# Mutating an antibody Fv against a DUF1902 protein

The target was a DUF1902 domain-containing protein from Candidatus Zambryskibacteria, possibly a single domain of it: MKNIIHFSVSKEGKFYIASAINFAIITQARTLDDLAKNIQEAVEVHFHGENIKELGFSPKPSILANIELPAHV

The starting binder was an antibody Fv: VH: EVQLVESGGSVVQPGRALRLSCAASGITISKGNSYWVRQAPGKGLEWLGYIIGDEDDTYYADSVKGRFTISRDNSKNTLYLQMNSLRIEDTAVYYCAKNKNDVPIITLDGAVWGQGTTVTVSS VL: QSVLTQPRSVSGSPGQSVTISCTGTSSVIGDHNYVSWYQQHPGKAPKFMIYDVSRRASGVPDRFSGSKSGNTASLIISGLQAEDEADYYCSSWVSPSSYVFGGGTQLTVL

Predicted complex (target, then binder):
Amino acid sequence: MKNIIHFSVSKEGKFYIASAINFAIITQARTLDDLAKNIQEAVEVHFHGENIKELGFSPKPSILANIELPAHV
Amino acid sequence: EVQLVESGGSVVQPGRALRLSCAASGITISKGNSYWVRQAPGKGLEWLGYIIGDEDDTYYADSVKGRFTISRDNSKNTLYLQMNSLRIEDTAVYYCAKNKNDVPIITLDGAVWGQGTTVTVSS
Amino acid sequence: QSVLTQPRSVSGSPGQSVTISCTGTSSVIGDHNYVSWYQQHPGKAPKFMIYDVSRRASGVPDRFSGSKSGNTASLIISGLQAEDEADYYCSSWVSPSSYVFGGGTQLTVL
């Protein structure tokens, strides 16, 4: 049973863009706080109803978002 | 019922301007992302760009960047496409589309589409 | 040329199966499950059929299915019916801010 939906996060201009690795779920926000909210809502909308169980996921999967940040060393 | 209705398509000469409208009902234009897509006669679909409902920022395909502007009027629940410096290759059916939810989703998956409005650019 | 390549046309007889291909790169198709399929009858807006490579949109008959192998996505239509005669477009996300359609495939039911 799968408990984690994976997102990759990048920044393009003034937006953070989050894209799921295995699903066509792509959303954006100006701040990471708003991005986290948008990711949760986008996942809910994408899997509306019962279809996430058909994909082998638990009813309330966690979301893991990987954010690549530049290091200024 | 969610519905999008495009209007404003006409026959115009090259170099002229035209504004298309997309009136929404059963869904709120001020939230989520809204899109414009066109289809030239006998050709495929081309995504033109979108407007972010919560932030008013716009993004455009390279083919129209600098000539087309996407905007909205939230009081009229209406999306607009302002087309300037029209060229013969801009001849197409123009569709608006919007995801049913209020989340800013970048893809057209599950979007409601309008019926299209036809723009013809000819001498 | 479109980033997503489809055959110009395919044909089949009623009751047969046909496959419509959509080929791109690893970054557009192979590495992700972003492929969607649209059906368009003449004079109509595109109809959303398949997403996440293989998931049917609400109300789409079971005879429509999708799959992917490597950099090629496929729309499979089994039990062809006359009303399936239409243009079919694949689509995919190209970059965080860019969505692209394939060039389209005309399906003829003979």
């Amino acid at each position: 049973m799968k408990n984690i939906i994976h997102f990759s996060v990048s920044k393009e201009g003034k937006f953070y863009i989050a894209s799921a690795i295995n699903f066509a779920i792509i959303t954006q926000a100006r701040t990471l706080d708003d991005l986290a909210k948008n990711i949760q809502e986008a996942v809910e909308v994408h899997f509306h109803g019962e279809n996430i169980k058909e994909l082998g996921f638990s009813p309330k999967p966690s979301i893991l978002a990987n954010i690549e940040l530049p290091a200024h060393v | 019922e969610v519905q999008l209705v495009e209007s404003g398509g006409s026959v115009v000469q090259p170099g002229r301007a035209l504004r298309l409208s997309c009136a929404a009902s059963g869904i709120t234009i001020s939230k989520g992302n809204s899109y414009w897509v066109r289809q030239a006669p006998g050709k495929g679909l081309e995504w033109l760009g979108y407007i972010i409902g919560d932030e008013d920022d716009t993004y455009y395909a390279d083919s129209v960047k600098g000539r087309f502007t996407i905007s909205r009027d939230n009081s009229k629940n209406t999306l607009y496409l302002q087309m300037n410096s029209l060229r013969i290759e801009d001849t197409a059916v123009y569709y608006c589309a919007k995801n049913k939810n209020d989340v800013p989703i970048i893809t057209l998956d599950g979007a409601v589409w309008g019926q299209g409005t036809t723009v013809t650019v000819s001498s | 040329q479109s980033v997503l390549t489809q055959p110009r046309s395919v044909s089949g007889s009623p009751g047969q199966s046909v496959t419509i291909s959509c080929t791109g790169t690893s970054s557009v198709i192979g590495d992700h499950n972003y492929v969607s399929w649209y059906q368009q009858h003449p004079g109509k807006a595109p109809k959303f059929m398949i997403y996440d490579v293989s998931r049917r949109a609400s109300g789409v008959p079971d005879r429509f299915s999708g799959s992917k192998s490597g950099n090629t996505a496929s729309l499979i239509i089994s039990g062809l019916q006359a009303e399936d005669e239409a243009d079919y477009y694949c689509s995919s996300w190209v970059s965080p801010s860019s969505y692209v359609f394939g060039g389209g495939t005309q399906l003829t039911v003979l």

The target site comprised strand residues such as E12, F15, I26, T27 and Q28, loop residues such as N22, F23, A24 and R30, and a helical surface including N38, E41, A42, V45 and H46. Heavy CDR-H2 lay near F15 and R30, CDR-H3 spanned strand and helix, and the light chain reached the N22 loop and H46.

Numbering is sequential along each chain, and each mutant was compared with the parent, meaning the best design up to that point. All structures and outcomes here are predictions, and real binding may differ.

## 1. Heavy D57Q and K100E, light P96L

The first mutant combined D to Q at heavy position 57, K to E at heavy position 100 and P to L at light position 96, and it matched the parent in silico. Neutral Q57 stayed against target F15 but lost the aspartate's salt bridges to K14 and R30. Neither residue at heavy 100 held a steady contact, while light L96 covered target E12 and I17 as proline had. The mutations were not kept.

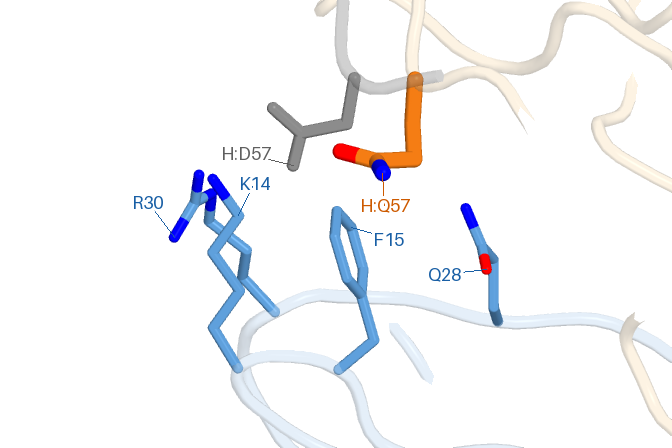
Heavy D57Q, with the old side chain in gray, the new in orange, and target K14, F15, Q28 and R30 in blue. Each close-up shows one of several predicted models, with close polar atoms joined by dashes; some don't hold up in repeat predictions, and the text doesn't count them.

## 2. Light Y51S

Changing Y to S at light position 51 was expected to make little difference, and the parent stayed. This framework tyrosine had rested on target H46, which the small serine only grazed. Light R55 moved into contact with H46, perhaps compensating for the missing ring.

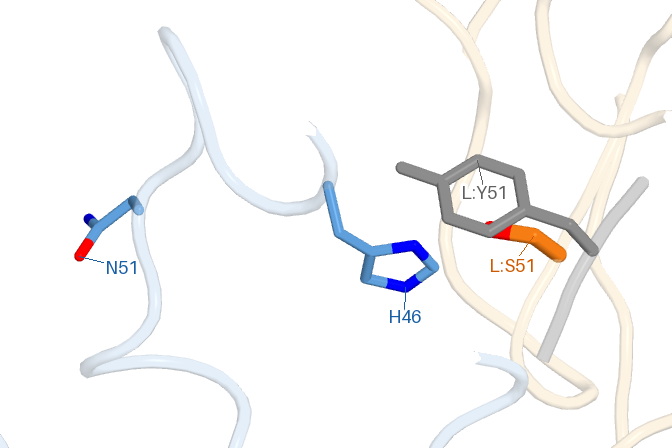
Light Y51S beside target H46 and N51.

## 3. Heavy D57W and N101Y, light D52N

With D to W at heavy position 57, N to Y at heavy position 101 and D to N at light position 52, the mutant underperformed in silico and was dropped. Its position on the target was uncertain. In the parent, heavy D57 paired with target K14 and R30, heavy N101 touched V45, and light D52 hydrogen-bonded to H46 and the A24 backbone. Either the lost charges or the added bulk could have been responsible.

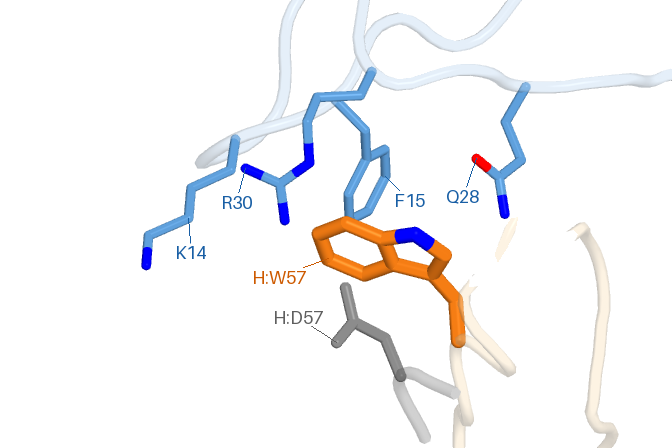
Heavy D57W near target K14, F15, Q28 and R30.

## 4. Light D52S

On its own, D to S at light position 52 was expected to hurt and was rejected. The CDR-L2 aspartate had lain against target F23 while linking the A24 backbone to H46. The mutant could not be placed reliably, but a short, neutral serine would plausibly struggle to reach both partners.

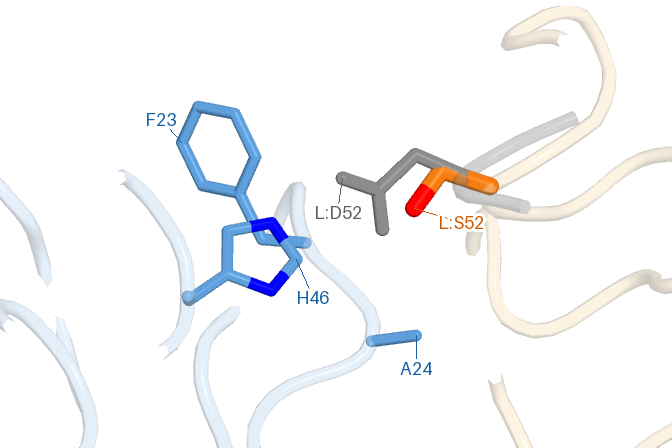
Light D52S with target F23, A24 and H46.

## 5. Light D52G

The mutant with D to G at light position 52 also underperformed in silico and was set aside. No dependable binding geometry emerged. Glycine has no side chain with which to replace the hydrogen bonds to target A24 and H46 or the packing against F23.

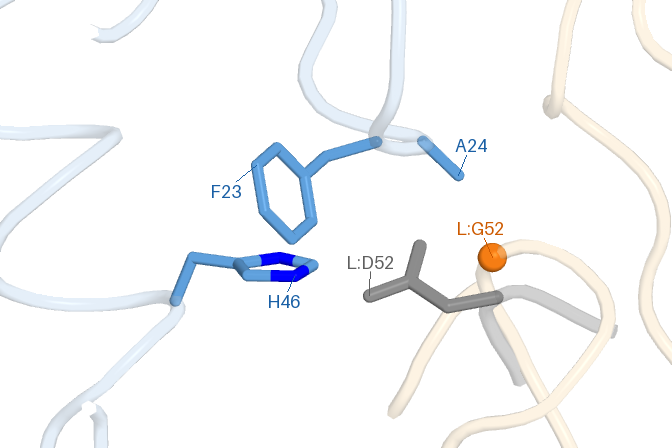
Light D52G facing target F23, A24 and H46.

## 6. Heavy I52D, light H32W and Y34V

Together, I to D at heavy position 52, H to W at light position 32 and Y to V at light position 34 were expected to hurt, so none was kept. Heavy I52 had contacted target F15 and Q28, and light H32 had brushed I21. Light Y34 had covered F23 and A24 and hydrogen-bonded to the A20 backbone, a bond valine's side chain cannot make. The mutant's placement was doubtful, and the cause could not be isolated.

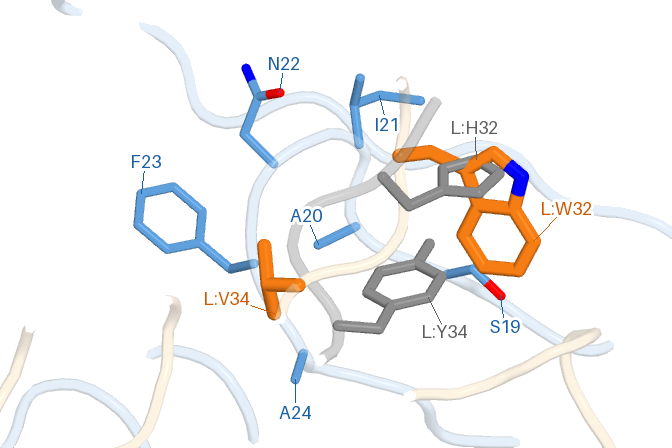
Light Y34V and H32W along target S19 through A24.

## 7. Light D52F

Substituting D to F at light position 52 gave a mutant that underperformed in silico and was discarded. It had no trustworthy pose. A phenyl ring might pack against target F23, but cannot reproduce the aspartate's hydrogen bonds. Alongside serine and glycine, this suggested that the position needed suitably placed acceptors more than bulk.

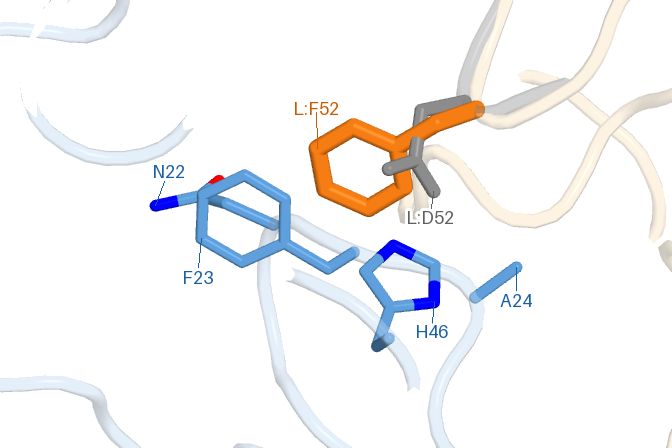
Light D52F laid onto the parent's pose, with target N22, F23, A24 and H46.

## 8. Heavy Y59K

The mutation Y to K at heavy position 59 was expected to help, and this mutant became the parent. Tyrosine had packed against target F15, whereas the long, positive lysine formed a salt bridge with E12. Heavy I52 also lost touch with F15, so the charge pair may have outweighed the lost packing.

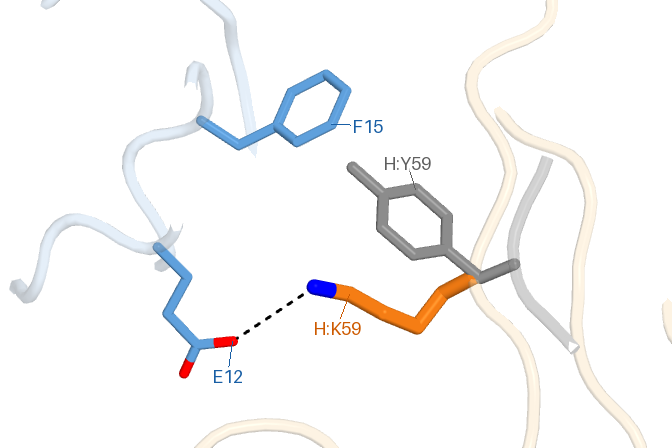
Heavy Y59K near target E12 and F15.

## 9. Heavy I106L

With I to L at heavy position 106, the mutant outperformed the parent in silico and replaced it. Both residues made a backbone-to-backbone hydrogen bond with target I26 and packed against I26 and T27, but leucine also reached Q28. Branching one carbon farther from the backbone may have let it fit this strand better while remaining hydrophobic.

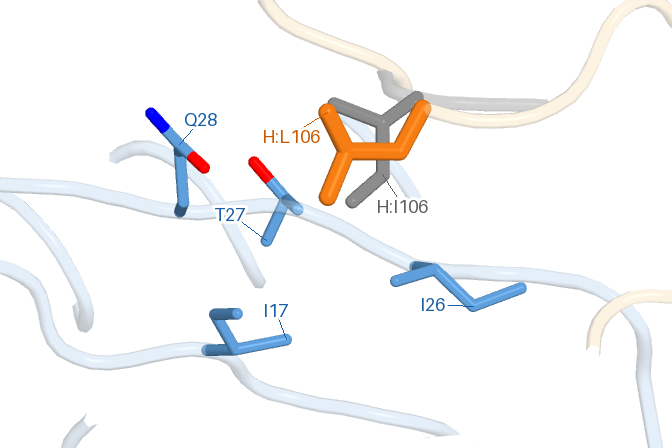
Heavy I106L against target I17, I26, T27 and Q28.

## 10. Heavy D57M, light H32I and N33Y

Combining D to M at heavy position 57, H to I at light position 32 and N to Y at light position 33 was expected to hurt badly, and the parent stood. Heavy D57 had contacted target F15 and formed a salt bridge with R30, which methionine cannot do. Light N33 had hydrogen-bonded to the N22 backbone, while light H32 only skimmed I21. With the mutant's pose unresolved, no single mutation could be blamed.

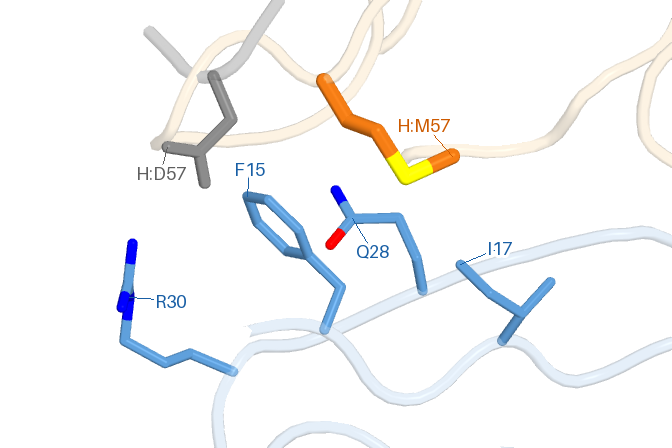
Heavy D57M near target F15, I17, Q28 and R30.

## 11. Heavy I52L

The mutant carrying I to L at heavy position 52 performed on a par with the parent in silico and was not adopted. Both isomers rested against target Q28, suggesting that this contact was insensitive to where the side chain branched.

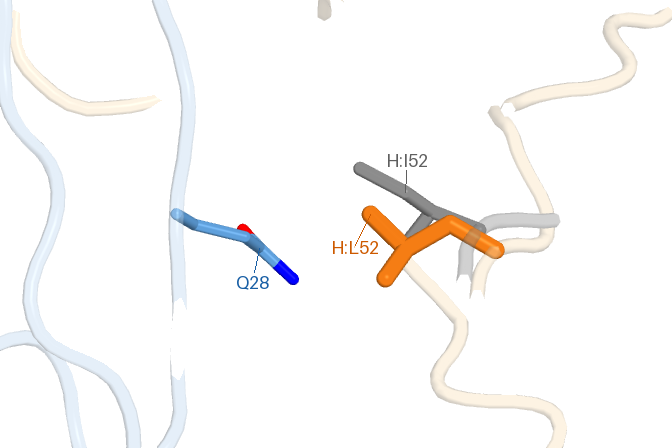
Heavy I52L next to target Q28.

## 12. Light D52G

Tried in the current parent, D to G at light position 52 underperformed by a wide margin in silico and was rejected again. Glycine scarcely reached target A24, and the hydrogen bonds and F23 packing disappeared. Light N33 also stopped packing against N22. New contacts, from heavy E55 to target R30 and light Y34 to S19, apparently could not make up for these losses.

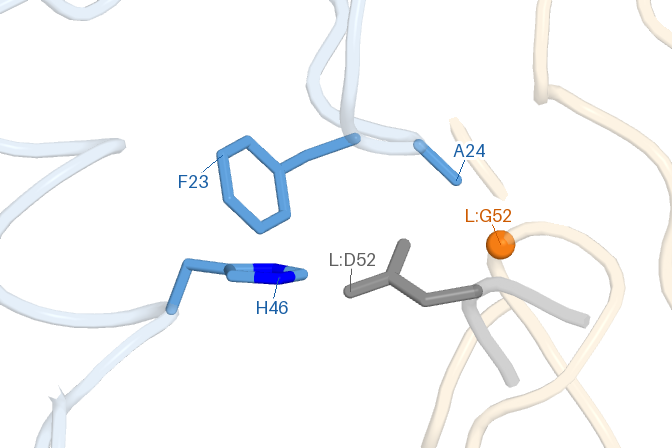
Light D52G opposite target F23, A24 and H46.

## 13. Light N33Q

Lengthening the side chain by N to Q at light position 33 was expected to hurt, so asparagine stayed. Glutamine still touched target N22 but lost the hydrogen bond to its backbone, although heavy E55 gained a salt bridge with R30. The extra methylene probably put the amide out of register.

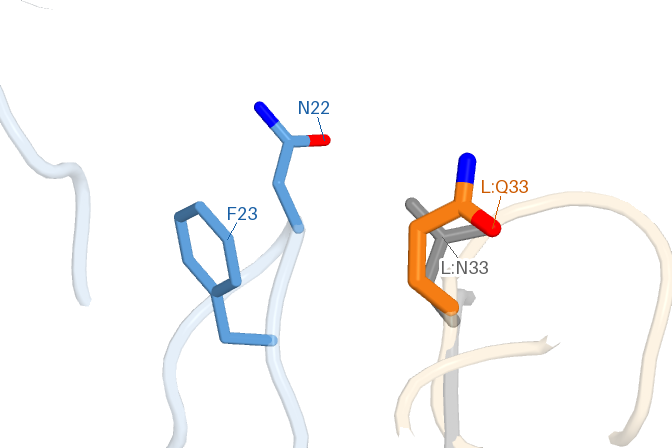
Light N33Q beside target N22 and F23.

## 14. Heavy K59Y, P104V and G110K

A heavy-chain mutant with K to Y at position 59, P to V at position 104 and G to K at position 110 outperformed the parent in silico, and all three mutations were carried forward. The restored Y59 gave up the salt bridge to target E12 and instead packed against and hydrogen-bonded to Q28. V104 kept proline's backbone hydrogen bond to T27 but lost its N38 contact. K110 reached the backbone of target H46, where glycine had made no lasting contact.

Elsewhere, heavy E55 paired with target R30 and light P96 met I17, while hydrogen bonds from heavy Y50 to Q28 and light S97 to E12 vanished. The gain could not be assigned to any one mutation.

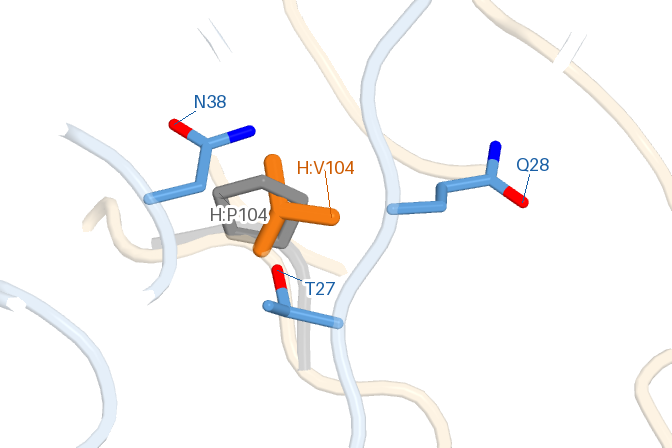
Heavy P104V with target T27, Q28 and N38.

## 15. Heavy D57Y, L106N and D109I

The heavy-chain mutations D to Y at position 57, L to N at position 106 and D to I at position 109 were jointly expected to hurt and were not retained. Y57 kept contact with target F15 but lost the R30 salt bridge. Polar N106 preserved the backbone bond and packing with I26 but no longer covered T27 or Q28. I109 settled against A24, which aspartate had hardly reached.

Heavy Y50 replaced Y59 as hydrogen-bond partner to target Q28, heavy I105 met A42, and light Y34 left I26. Reduced strand packing and the missing charge pair were both plausible causes.

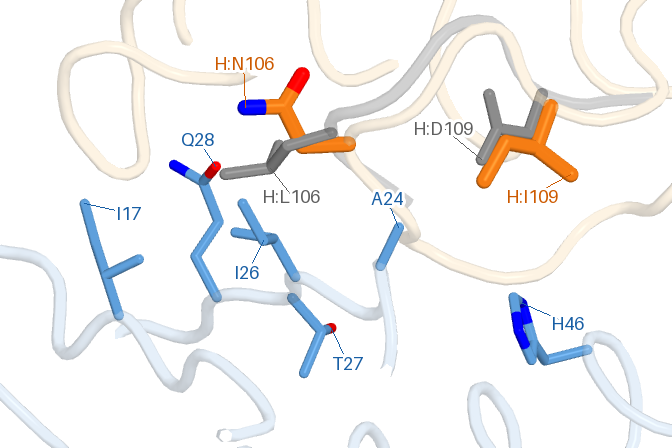
Heavy L106N and D109I near target A24, I26, T27 and Q28.

## 16. Light Y34V

Alone, Y to V at light position 34 underperformed severely in silico and was discarded. Valine still contacted target F23 and A24, but lost the A20 backbone hydrogen bond and the I26 packing. Light N33 lost its bond to the N22 backbone too, though heavy I105 gained contact with A42. Tyrosine's reach and hydroxyl seemed to steady CDR-L1 against the target.

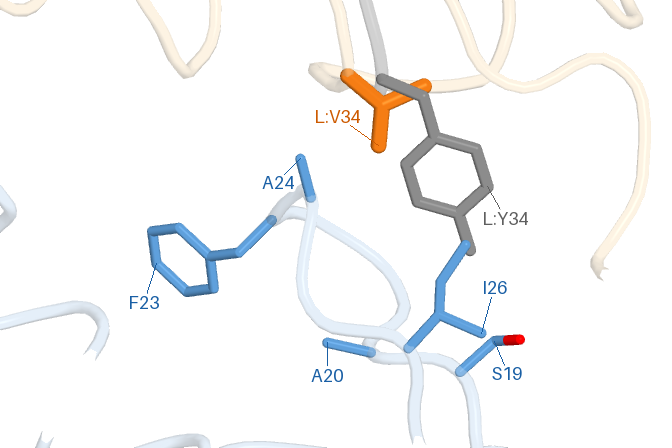
Light Y34V with target S19, A20, F23, A24 and I26.

## What the target wanted from a binder

Mutant 14 was the best design overall: VH: EVQLVESGGSVVQPGRALRLSCAASGITISKGNSYWVRQAPGKGLEWLGYIIGDEDDTYYADSVKGRFTISRDNSKNTLYLQMNSLRIEDTAVYYCAKNKNDVVILTLDKAVWGQGTTVTVSS VL: QSVLTQPRSVSGSPGQSVTISCTGTSSVIGDHNYVSWYQQHPGKAPKFMIYDVSRRASGVPDRFSGSKSGNTASLIISGLQAEDEADYYCSSWVSPSSYVFGGGTQLTVL

It differed from the start by heavy P104V, I106L and G110K and far outperformed it in silico, although confidence in its predicted interface was only moderate.

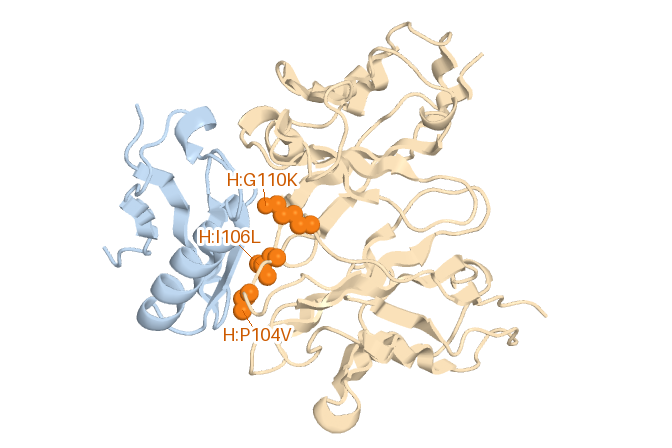
The final complex, with the target in pale blue, the binder in pale orange and side chains differing from the start as orange spheres.

In the heavy chain, the predictions favored backbone hydrogen bonds from positions 104 and 106 to target T27 and I26, with hydrophobic leucine at 106. V103 and I105 supplied nonpolar contact with the helix around target V45, and acidic E55 and D57 complemented R30, though none of these was tested alone. Position 59 could serve either target E12 with lysine or Q28 with tyrosine. V104 and K110 were supported only in combination.

In the light chain, the predictions favored aspartate at 52 for target A24 and H46, a short amide at 33 for the N22 backbone, and tyrosine at 34 for A20 and its neighbors. Light 51 tolerated serine, and heavy 52 tolerated leucine. The changes to avoid were those that shortened, lengthened or removed the side chains at light 33, 34 and 52, whose hydrogen bonds to the target backbone appeared to depend on exact reach.